The target was a cystatin domain-containing protein from Trichinella pseudospiralis. The site lay mainly across its β-strands, taking in nearby loops and the edge of a helix.

Target sequence: MKLMYCILVVLLLAFNEAQEEEDSAPQIGMTGGTLRYDVSDQVVQEKVRKGVFEWDKRRNDGKYHLLQYAVEGSRSGILSSFKILLADAVCSVRTDVFNRYEDVYSHCTRRGSPRECVLEFRYLDERNSEVEC

The starting antibody Fv: VH: EVQLQESGPSLVKPSQTLSLTCSVTGDSSTLKDYSWIRKFPGNKLEYMGYIFDDGTTSYHPSLKSRISITRDTSKNQYYLQLNSVTTEDTATYYCARGRMLYWGQGTSVTVSS VL: DIVLTQSPATLSVTPGDSVSLSCRASQSVSFNLHWYQQKSHESPRLLIKYRSMRNSGIPSRFSGSGSGTDFTLSINSVETEDFGMYFCQQLYSDPTTFGGGTKLEIK

This is the structural model for those sequences.
């Protein structure tokens, strides 16, 4: 009962946050402003790895990817962009069902040479990630 | 693979509303963002705005009072509406995919009496 | 708005020459700069994305380089199909903006 109540409160807070963003959508002309990320920061590293993982899962087109390096990152308005080095992993999204991004790093080896890509998030949300190589 | 095709009138009278349609085929991306750009006589390009996959929009500030970008996701169509046009709105209008732009063929629009 | 200044406005060359096209931003745009080619009666084509990443299907004679304010598109050994307009675009700050273009023409 207490855990369920805490989960409900968290969901309500997340819902209110999403509603605020949605309610101010007509006024979300882009606010100017750019921020540079500290790509050595562990939280930033985790966000980047999660963004790649969520992109892999949504594509459902074959393979996971492994972050080799985060080169630089910045935020402008609702968009965060990261220049990264990304490698293919041997594991398949279709047959190796993982629930956490860490599982890719602990269970899959790299396949081939890494390449330069850009990871972009909308609304600073890993679930709204896109990778362009 | 991705193909974008603009359509609409080639001639619009001043003070009227310009309405254009972008029809999209072959886009297999997971997040579908589309933008409108125009090219004036003299090769000047102006970004007009875009619509995100979730339906939110972002507009160029100089157009914000006159522009509307909408969509019909069931038809894979994206719409530009530009109100109160003047001869200065004469341009070739393009739709494009996302911020890493695949461009349509363009449609020429003349604003003239 | 971030202003992108392209130079030269026109560049006249003979096929086989190597050339560099300049794009300067009024403030840093980090790596968020694209290069496009537009030939007569054609749609713009993305050549270089994010400063230096060659788009799929683009010949290796095209390359991009630069820093946060100064960017260069290089064409090694210009071919006859390369003549046309070239534009840069910044995607660092809203609104996204374009340079005025460089016309690459036959000498």
């Amino acid at each position: 009962m207490k855990l369920m109540y805490c989960i409900l409160v968290v969901l309500l807070l997340a819902f209110n946050e999403a509603q605020e963003e949605e309610d101010s959508a007509p006024q979300i002309g882009m606010t100017g402003g750019t921020l540079r990320y500290d790509v050595s920061d562990q939280v930033v590293q985790e966000k980047v790895r999660k963004g790649v993982f969520e992109w892999d899962k949504r594509r459902n087109d074959g393979k996971y990817h492994l972050l080799q390096y985060a080169v630089e990152g910045s935020r402008s308005g609702i968009l965060s962009s990261f220049k990264i080095l990304l490698a293919d992993a041997v594991c398949s999204v279709r047959t190796d069902v993982f629930n956490r991004y860490e599982d890719v790093y602990s269970h899959c080896t790299r396949r081939g040479s890494p390449r330069e890509c850009v990871l972009e998030f909308r609304y600073l949300d890993e679930r709204n990630s896109e990778v362009e190589c | 693979e991705v193909q974008l095709q603009e359509s609409g009138p080639s001639l619009v009278k001043p003070s009227q509303t310009l309405s254009l349609t972008c029809s999209v085929t072959g886009d297999s991306s997971t997040l579908k963002d589309y933008s409108w750009i125009r090219k004036f006589p003299g090769n000047k390009l102006e970004y007009m705005g875009y619509i995100f996959d979730d339906g939110t929009t972002s507009y160029h500030p100089s157009l914000k009072s006159r522009i509307s970008i909408t969509r019909d996701t069931s038809k894979n169509q994206y719409y530009l509406q530009l109100n109160s046009v003047t001869t200065e709105d004469t341009a070739t209008y393009y739709c494009a995919r996302g911020r890493m732009l695949y461009w349509g063929q363009g449609t020429s629009v003349t604003v003239s009496s | 708005d971030i202003v992108l200044t392209q130079s030269p406005a026109t560049l006249s060359v003979t096929p086989g020459d190597s050339v560099s096209l300049s794009c300067r931003a009024s403030q840093s745009v980090s790596f968020n700069l694209h290069w496009y080619q537009q030939k007569s009666h054609e749609s713009p084509r993305l050549l270089i994305k994010y400063r230096s990443m060659r788009n799929s299907g683009i010949p290796s004679r095209f390359s991009g380089s630069g820093s946060g304010t100064d960017f260069t598109l290089s064409i090694n050994s210009v071919e006859t199909e390369d003549f046309g307009m070239y534009f840069c675009q910044q995607l660092y700050s809203d609104p996204t903006t374009f340079g005025g273009g460089t016309k690459l023409e036959i000498k």

Binder residues carry H: or L: for the heavy or light chain, target residues have no prefix, and numbering is sequential along each chain. All structures and binding outcomes here were computed, not measured.

The first variant combined H:Leu31 to Thr, L:Ser30 to Asn and L:Tyr50 to Ser. The leucine had rested on Arg122 and Asn128, and the serine had grazed Arg36, Glu72 and Ser74. The tyrosine had packed on Val118 and hydrogen-bonded to Glu120 and, through its backbone, Lys83. Predicted affinity weakened sharply, and the starting design stayed. No reliable binding mode emerged, perhaps because two well-packed side chains had shrunk.

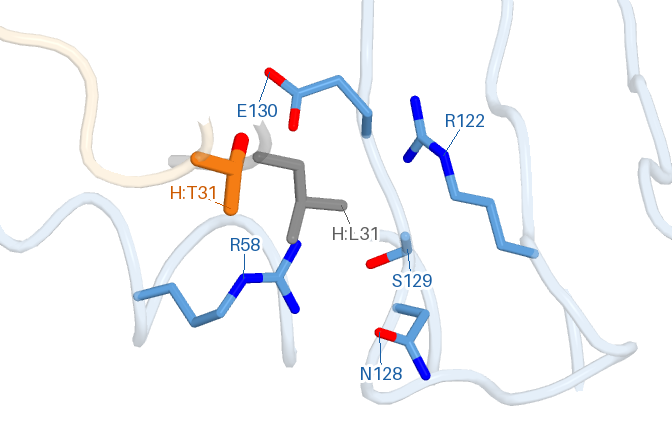
H:Leu31 to Thr, overlaid on the earlier pose near Arg122 and Asn128, with the old side chain gray, the new one orange and target residues blue. Only one of the repeated predictions is pictured each time, with dashes for its possible hydrogen bonds; the text goes by what most predictions agree on, which may be fewer bonds.

H:Gly98 to Arg added a side chain in CDR-H3 where glycine had made no steady contact. The predicted call was far better, and this became the working design. The arginine lay against Glu130 and formed a salt bridge with Glu132, so a positive charge probably suited this acidic patch.

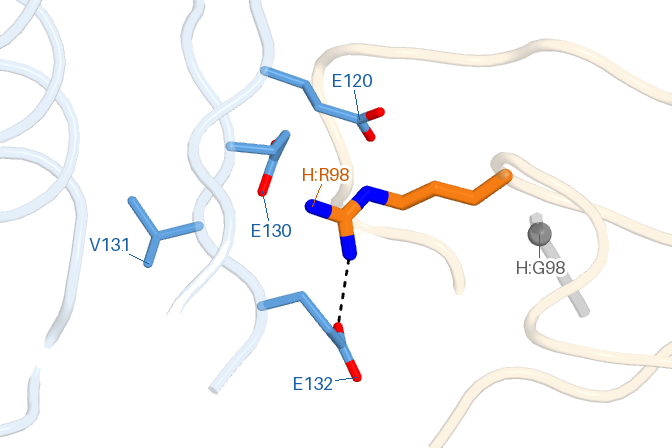
H:Gly98 to Arg, with Glu120, Glu130 and Glu132.

Next came H:Phe52 to Gly, H:Asp54 to Asn and H:Tyr59 to Ala, all in CDR-H2. Only the phenylalanine had reached the target, brushing Arg122. The modelled result was essentially unaltered binding, and the mutations were set aside. None of the replacements made steady contact, suggesting that these positions contributed little at this stage.

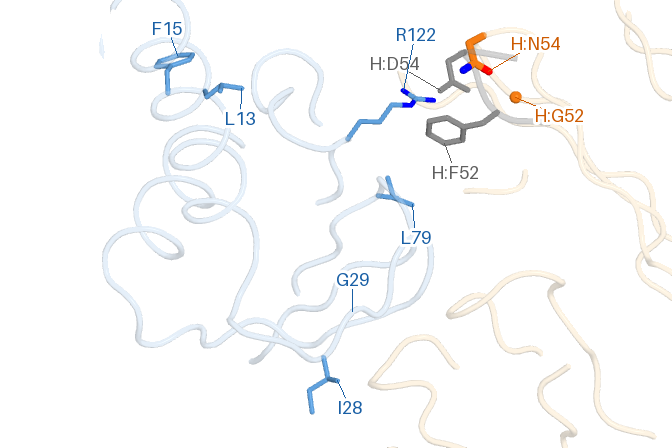
H:Phe52 to Gly and H:Asp54 to Asn, with Leu79 and Arg122.

H:Leu31 to Lys was paired with H:Gly55 to Asn and L:Tyr50 to Ile. The leucine now packed on Leu79, Glu120, Phe121, Arg122 and Glu130, the glycine had no steady partner, and the tyrosine still met Lys83, Val118 and Glu120. The predicted outcome was a large loss of affinity, and the variant was dropped. Again the model could not place the binder confidently. Both failures had replaced H:Leu31 and L:Tyr50, implicating either or both.

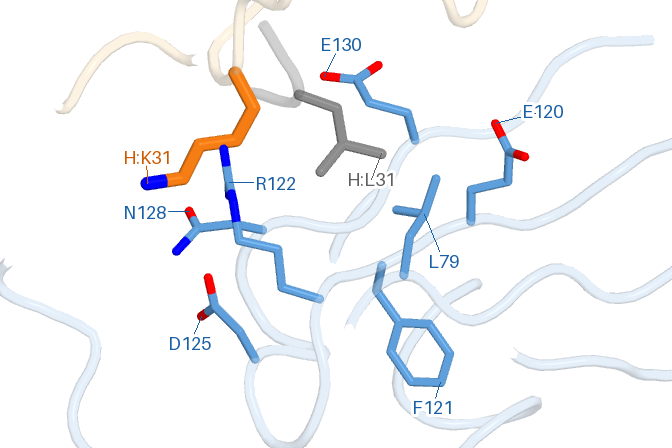
H:Leu31 to Lys, overlaid on the earlier pose among Leu79, Glu120 and Arg122.

Another variant carried H:Ser28 to Glu, H:Leu101 to Tyr and L:Asn32 to Thr. The old residues had, respectively, skimmed Glu130, packed on Glu132 and hydrogen-bonded to Ser74. The set greatly weakened computed binding and was not kept. The tyrosine still met Glu132, but the threonine only grazed Ser74 and the glutamate found no partner. Extra negative charge near the acidic patch may have hurt, though no mutation was isolated.

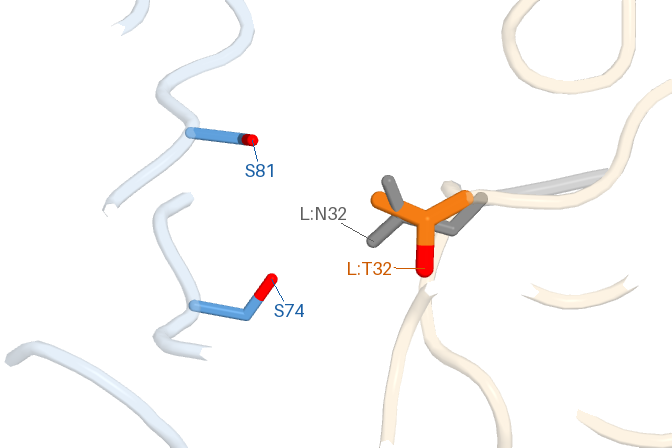
L:Asn32 to Thr, with Ser74 and Ser81.

H:Thr56 to Ile came with L:Asn32 to Leu and L:Ser52 to Thr. The threonine had lacked steady contact, while the asparagine had hydrogen-bonded to Ser74 and the serine to Lys83 and Glu116. Together the mutations raised predicted affinity, and all three entered the working design. H:Ile56 packed on Ile78, L:Leu32 lightly touched Ser74, Ser81 and Glu120, and L:Thr52 kept the Glu116 bond. The new hydrophobic contact plausibly helped, but the credit belonged to the set.

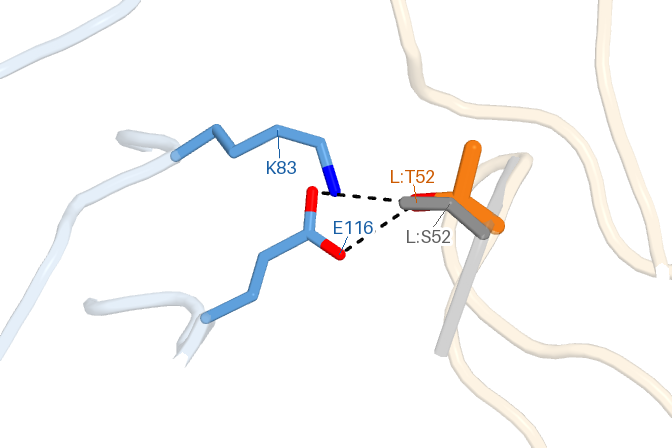
L:Ser52 to Thr, with Lys83 and Glu116.

L:Asp94 to Val changed a CDR-L3 residue that had only skimmed Gly32 and Ser76. It left predicted affinity about as it was and was not adopted. Valine made the same faint contacts, so the charge here apparently mattered little.

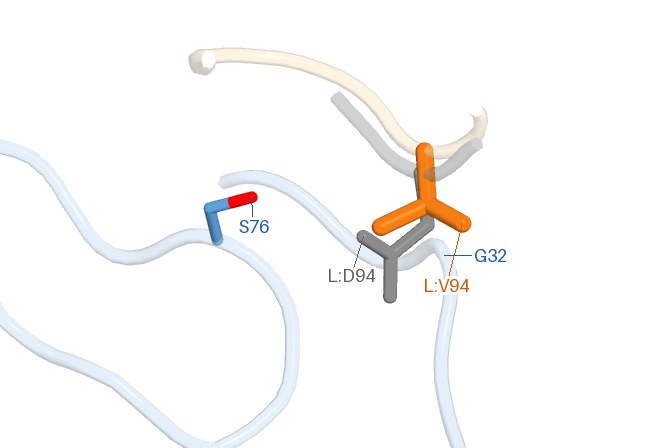
L:Asp94 to Val, with Gly32 and Ser76.

H:Phe52 to Tyr, L:Leu32 to Arg and L:Asp94 to Phe followed. H:Phe52 by now packed on Ile78 and Arg122, while the other two had only their light contacts. The computed call was worse, and the working design stood. The tyrosine kept that packing, the new phenylalanine grazed Gly32, and the arginine hydrogen-bonded to Ser74, Ser81 and the Leu79 backbone. However, L:Tyr50 lost its packing on Glu132 and L:Tyr92 on Ser74, so added bulk may have displaced neighbours.

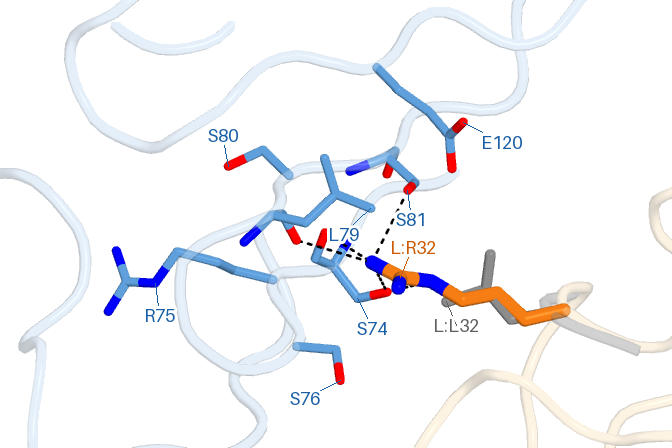
L:Leu32 to Arg, with Ser74, Leu79 and Ser81.

H:Thr30 to Tyr was tried with L:Leu32 to Tyr and L:Asp94 to Ser. Unlike the two loosely engaged light-chain residues, the threonine had hydrogen-bonded to Arg58, Glu130 and the Ser129 backbone. The model gave weaker binding, and the variant was discarded. H:Tyr30 packed on Arg58 and Asn128 but kept only the bond from its backbone to Glu130. L:Tyr32 bonded to Ser74 and Ser81, and L:Ser94 stayed peripheral. Losing the threonine's bonds or crowding at L:32 could explain the decline.

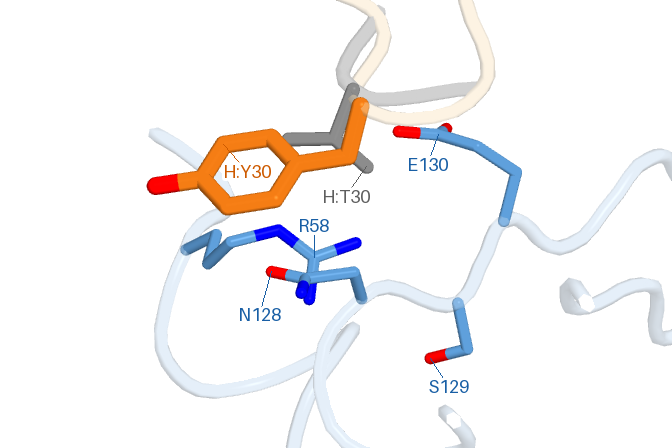
H:Thr30 to Tyr, with Arg58, Asn128, Ser129 and Glu130.

A heavy-chain variant combined H:Thr30 to Lys, H:Leu31 to Arg and H:Ile56 to Thr. These had supplied, in order, the hydrogen bonds around Arg58, packing on Leu79, Glu120, Arg122 and Glu130, and contact with Ile78. The predicted outcome was a loss of affinity, so none was kept. The arginine formed a salt bridge with Glu120 but left Leu79, the lysine lost the side-chain hydrogen bonds, and the threonine released Ile78. The new charge pair apparently could not compensate.

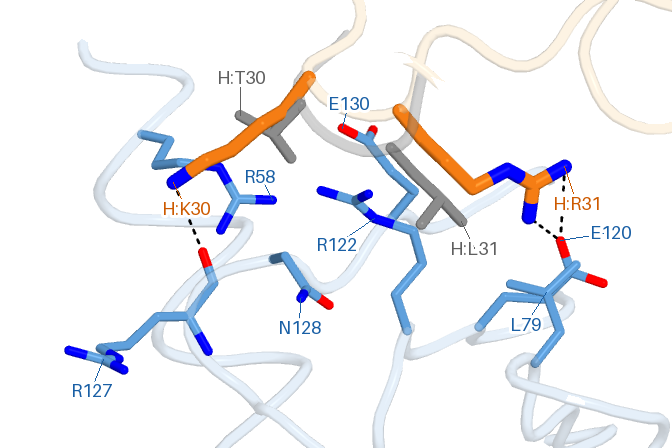
H:Leu31 to Arg and H:Thr30 to Lys, with Arg58, Leu79, Glu120 and Glu130.

L:Ser30 to Met replaced a residue that now hydrogen-bonded to Glu72. It left modelled binding largely unchanged, and serine was retained. Methionine lay across Arg36, Glu72, Gly73 and Ser74, perhaps trading the bond for packing of similar worth.

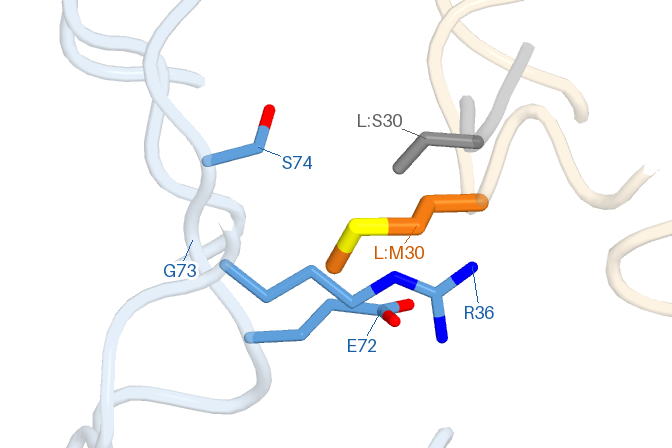
L:Ser30 to Met, with Arg36, Glu72, Gly73 and Ser74.

H:Tyr102 to Asn joined L:Ser30 to Lys and L:Leu32 to Phe. The tyrosine had brushed Glu132, the serine had bonded to Glu72, and the leucine had lightly met Ser74, Ser81 and Glu120. The combination lowered predicted affinity steeply and was dropped. The asparagine made no steady contact, the phenylalanine packed on Ser74 and Ser81, and the lysine sat near Arg36. Repulsion there may have contributed, as may the loss of H:Leu31 packing on Leu79 and Glu120.

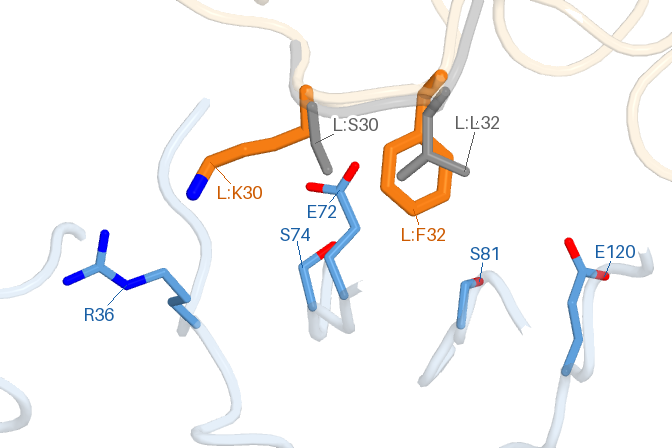
L:Ser30 to Lys and L:Leu32 to Phe, with Arg36, Glu72, Ser74 and Ser81.

L:Phe31 to Met altered a CDR-L1 residue packed against Glu72, Ser81, Phe82, Lys83 and Val118. Predicted affinity fell sharply, and phenylalanine stayed. Methionine kept the other partners but missed Val118, and the binder shifted, losing heavy-chain contacts with Arg58, Leu79 and Glu130. The rigid ring probably helped seat the whole Fv.

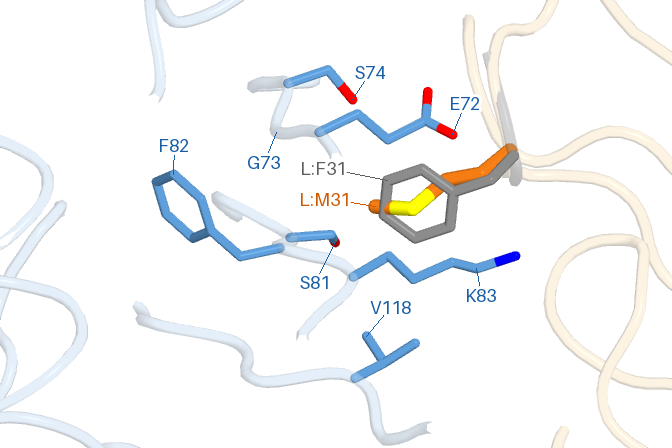
L:Phe31 to Met, with Glu72, Phe82, Lys83 and Val118.

H:Asp33 to Leu changed a residue with no steady contact in the working design. The predicted call was no real difference, and it was not carried forward. Leucine only grazed Leu79, probably too lightly to matter.

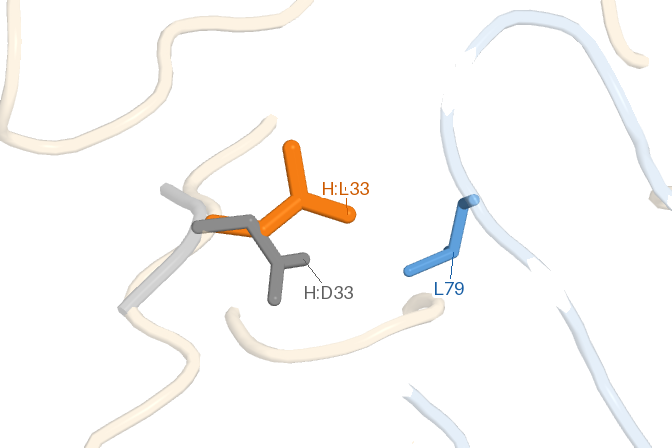
H:Asp33 to Leu, with Leu79.

H:Thr30 to His was combined with H:Asp54 to Ala and H:Arg99 to Tyr. The threonine had bonded to Arg58, Ser129 and Glu130, the aspartate now formed a salt bridge with Arg122, and the arginine had paired with Glu120 while packing on Leu79. The computed result was far weaker binding, and the working design stood. Histidine kept the Arg58 bond and tyrosine the packing, but both salt bridges disappeared, a plausible cause.

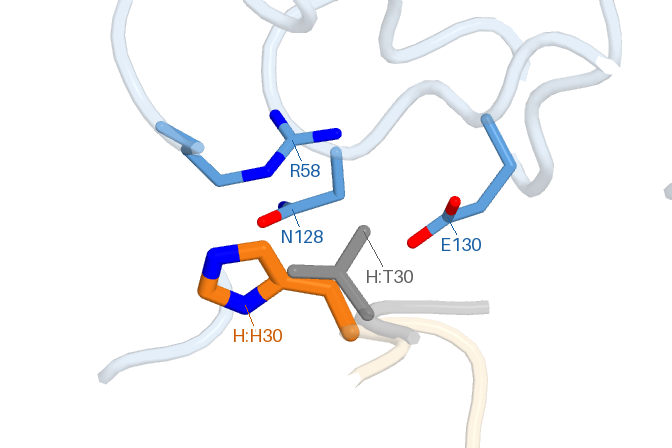
H:Thr30 to His, with the old binder overlaid on the new pose near Arg58, Asn128 and Glu130.

The best design carried H:Gly98 to Arg, H:Thr56 to Ile, L:Asn32 to Leu and L:Ser52 to Thr. It was predicted to bind far better than the start, with a confidently modelled interface.

Its sequence: VH: EVQLQESGPSLVKPSQTLSLTCSVTGDSSTLKDYSWIRKFPGNKLEYMGYIFDDGITSYHPSLKSRISITRDTSKNQYYLQLNSVTTEDTATYYCARRRMLYWGQGTSVTVSS VL: DIVLTQSPATLSVTPGDSVSLSCRASQSVSFLLHWYQQKSHESPRLLIKYRTMRNSGIPSRFSGSGSGTDFTLSINSVETEDFGMYFCQQLYSDPTTFGGGTKLEIK

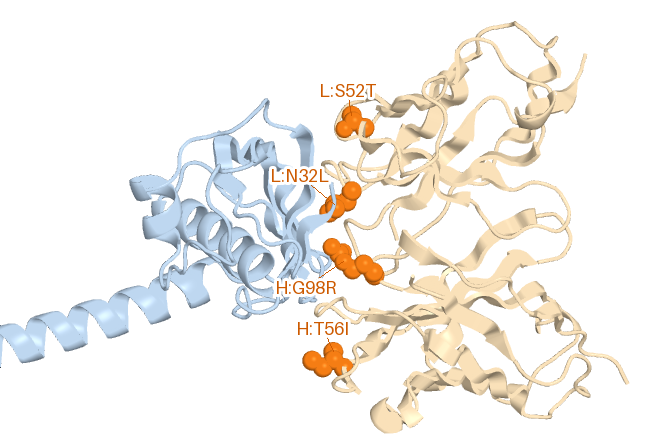
The final complex, with the target pale blue, the binder pale orange and side chains that differ from the start as orange spheres.

Overall, the predictions favored positive charge in CDR-H3 facing Glu120, Glu130 and Glu132, and an aromatic ring at L:31 against Phe82 and Val118. Single mutations supported H:Arg98, which finally paired with Glu120 alongside H:Arg99, and L:Phe31. Combined variants suggested keeping H:Thr30 for hydrogen bonds, H:Leu31 and H:Ile56 for hydrophobic packing on Leu79 and Ile78, and L:Tyr50 over Val118 and Glu120. L:Lys49, L:Arg51 and L:Met53 also made contacts but were never varied.

H:33, L:30 and L:94 each tolerated a hydrophobic replacement without predicted gain. With less certainty, the predictions argued against arginine or aromatics at L:32, positive charge beside Arg36, negative charge near Glu130, and giving up established packing for new polar contacts.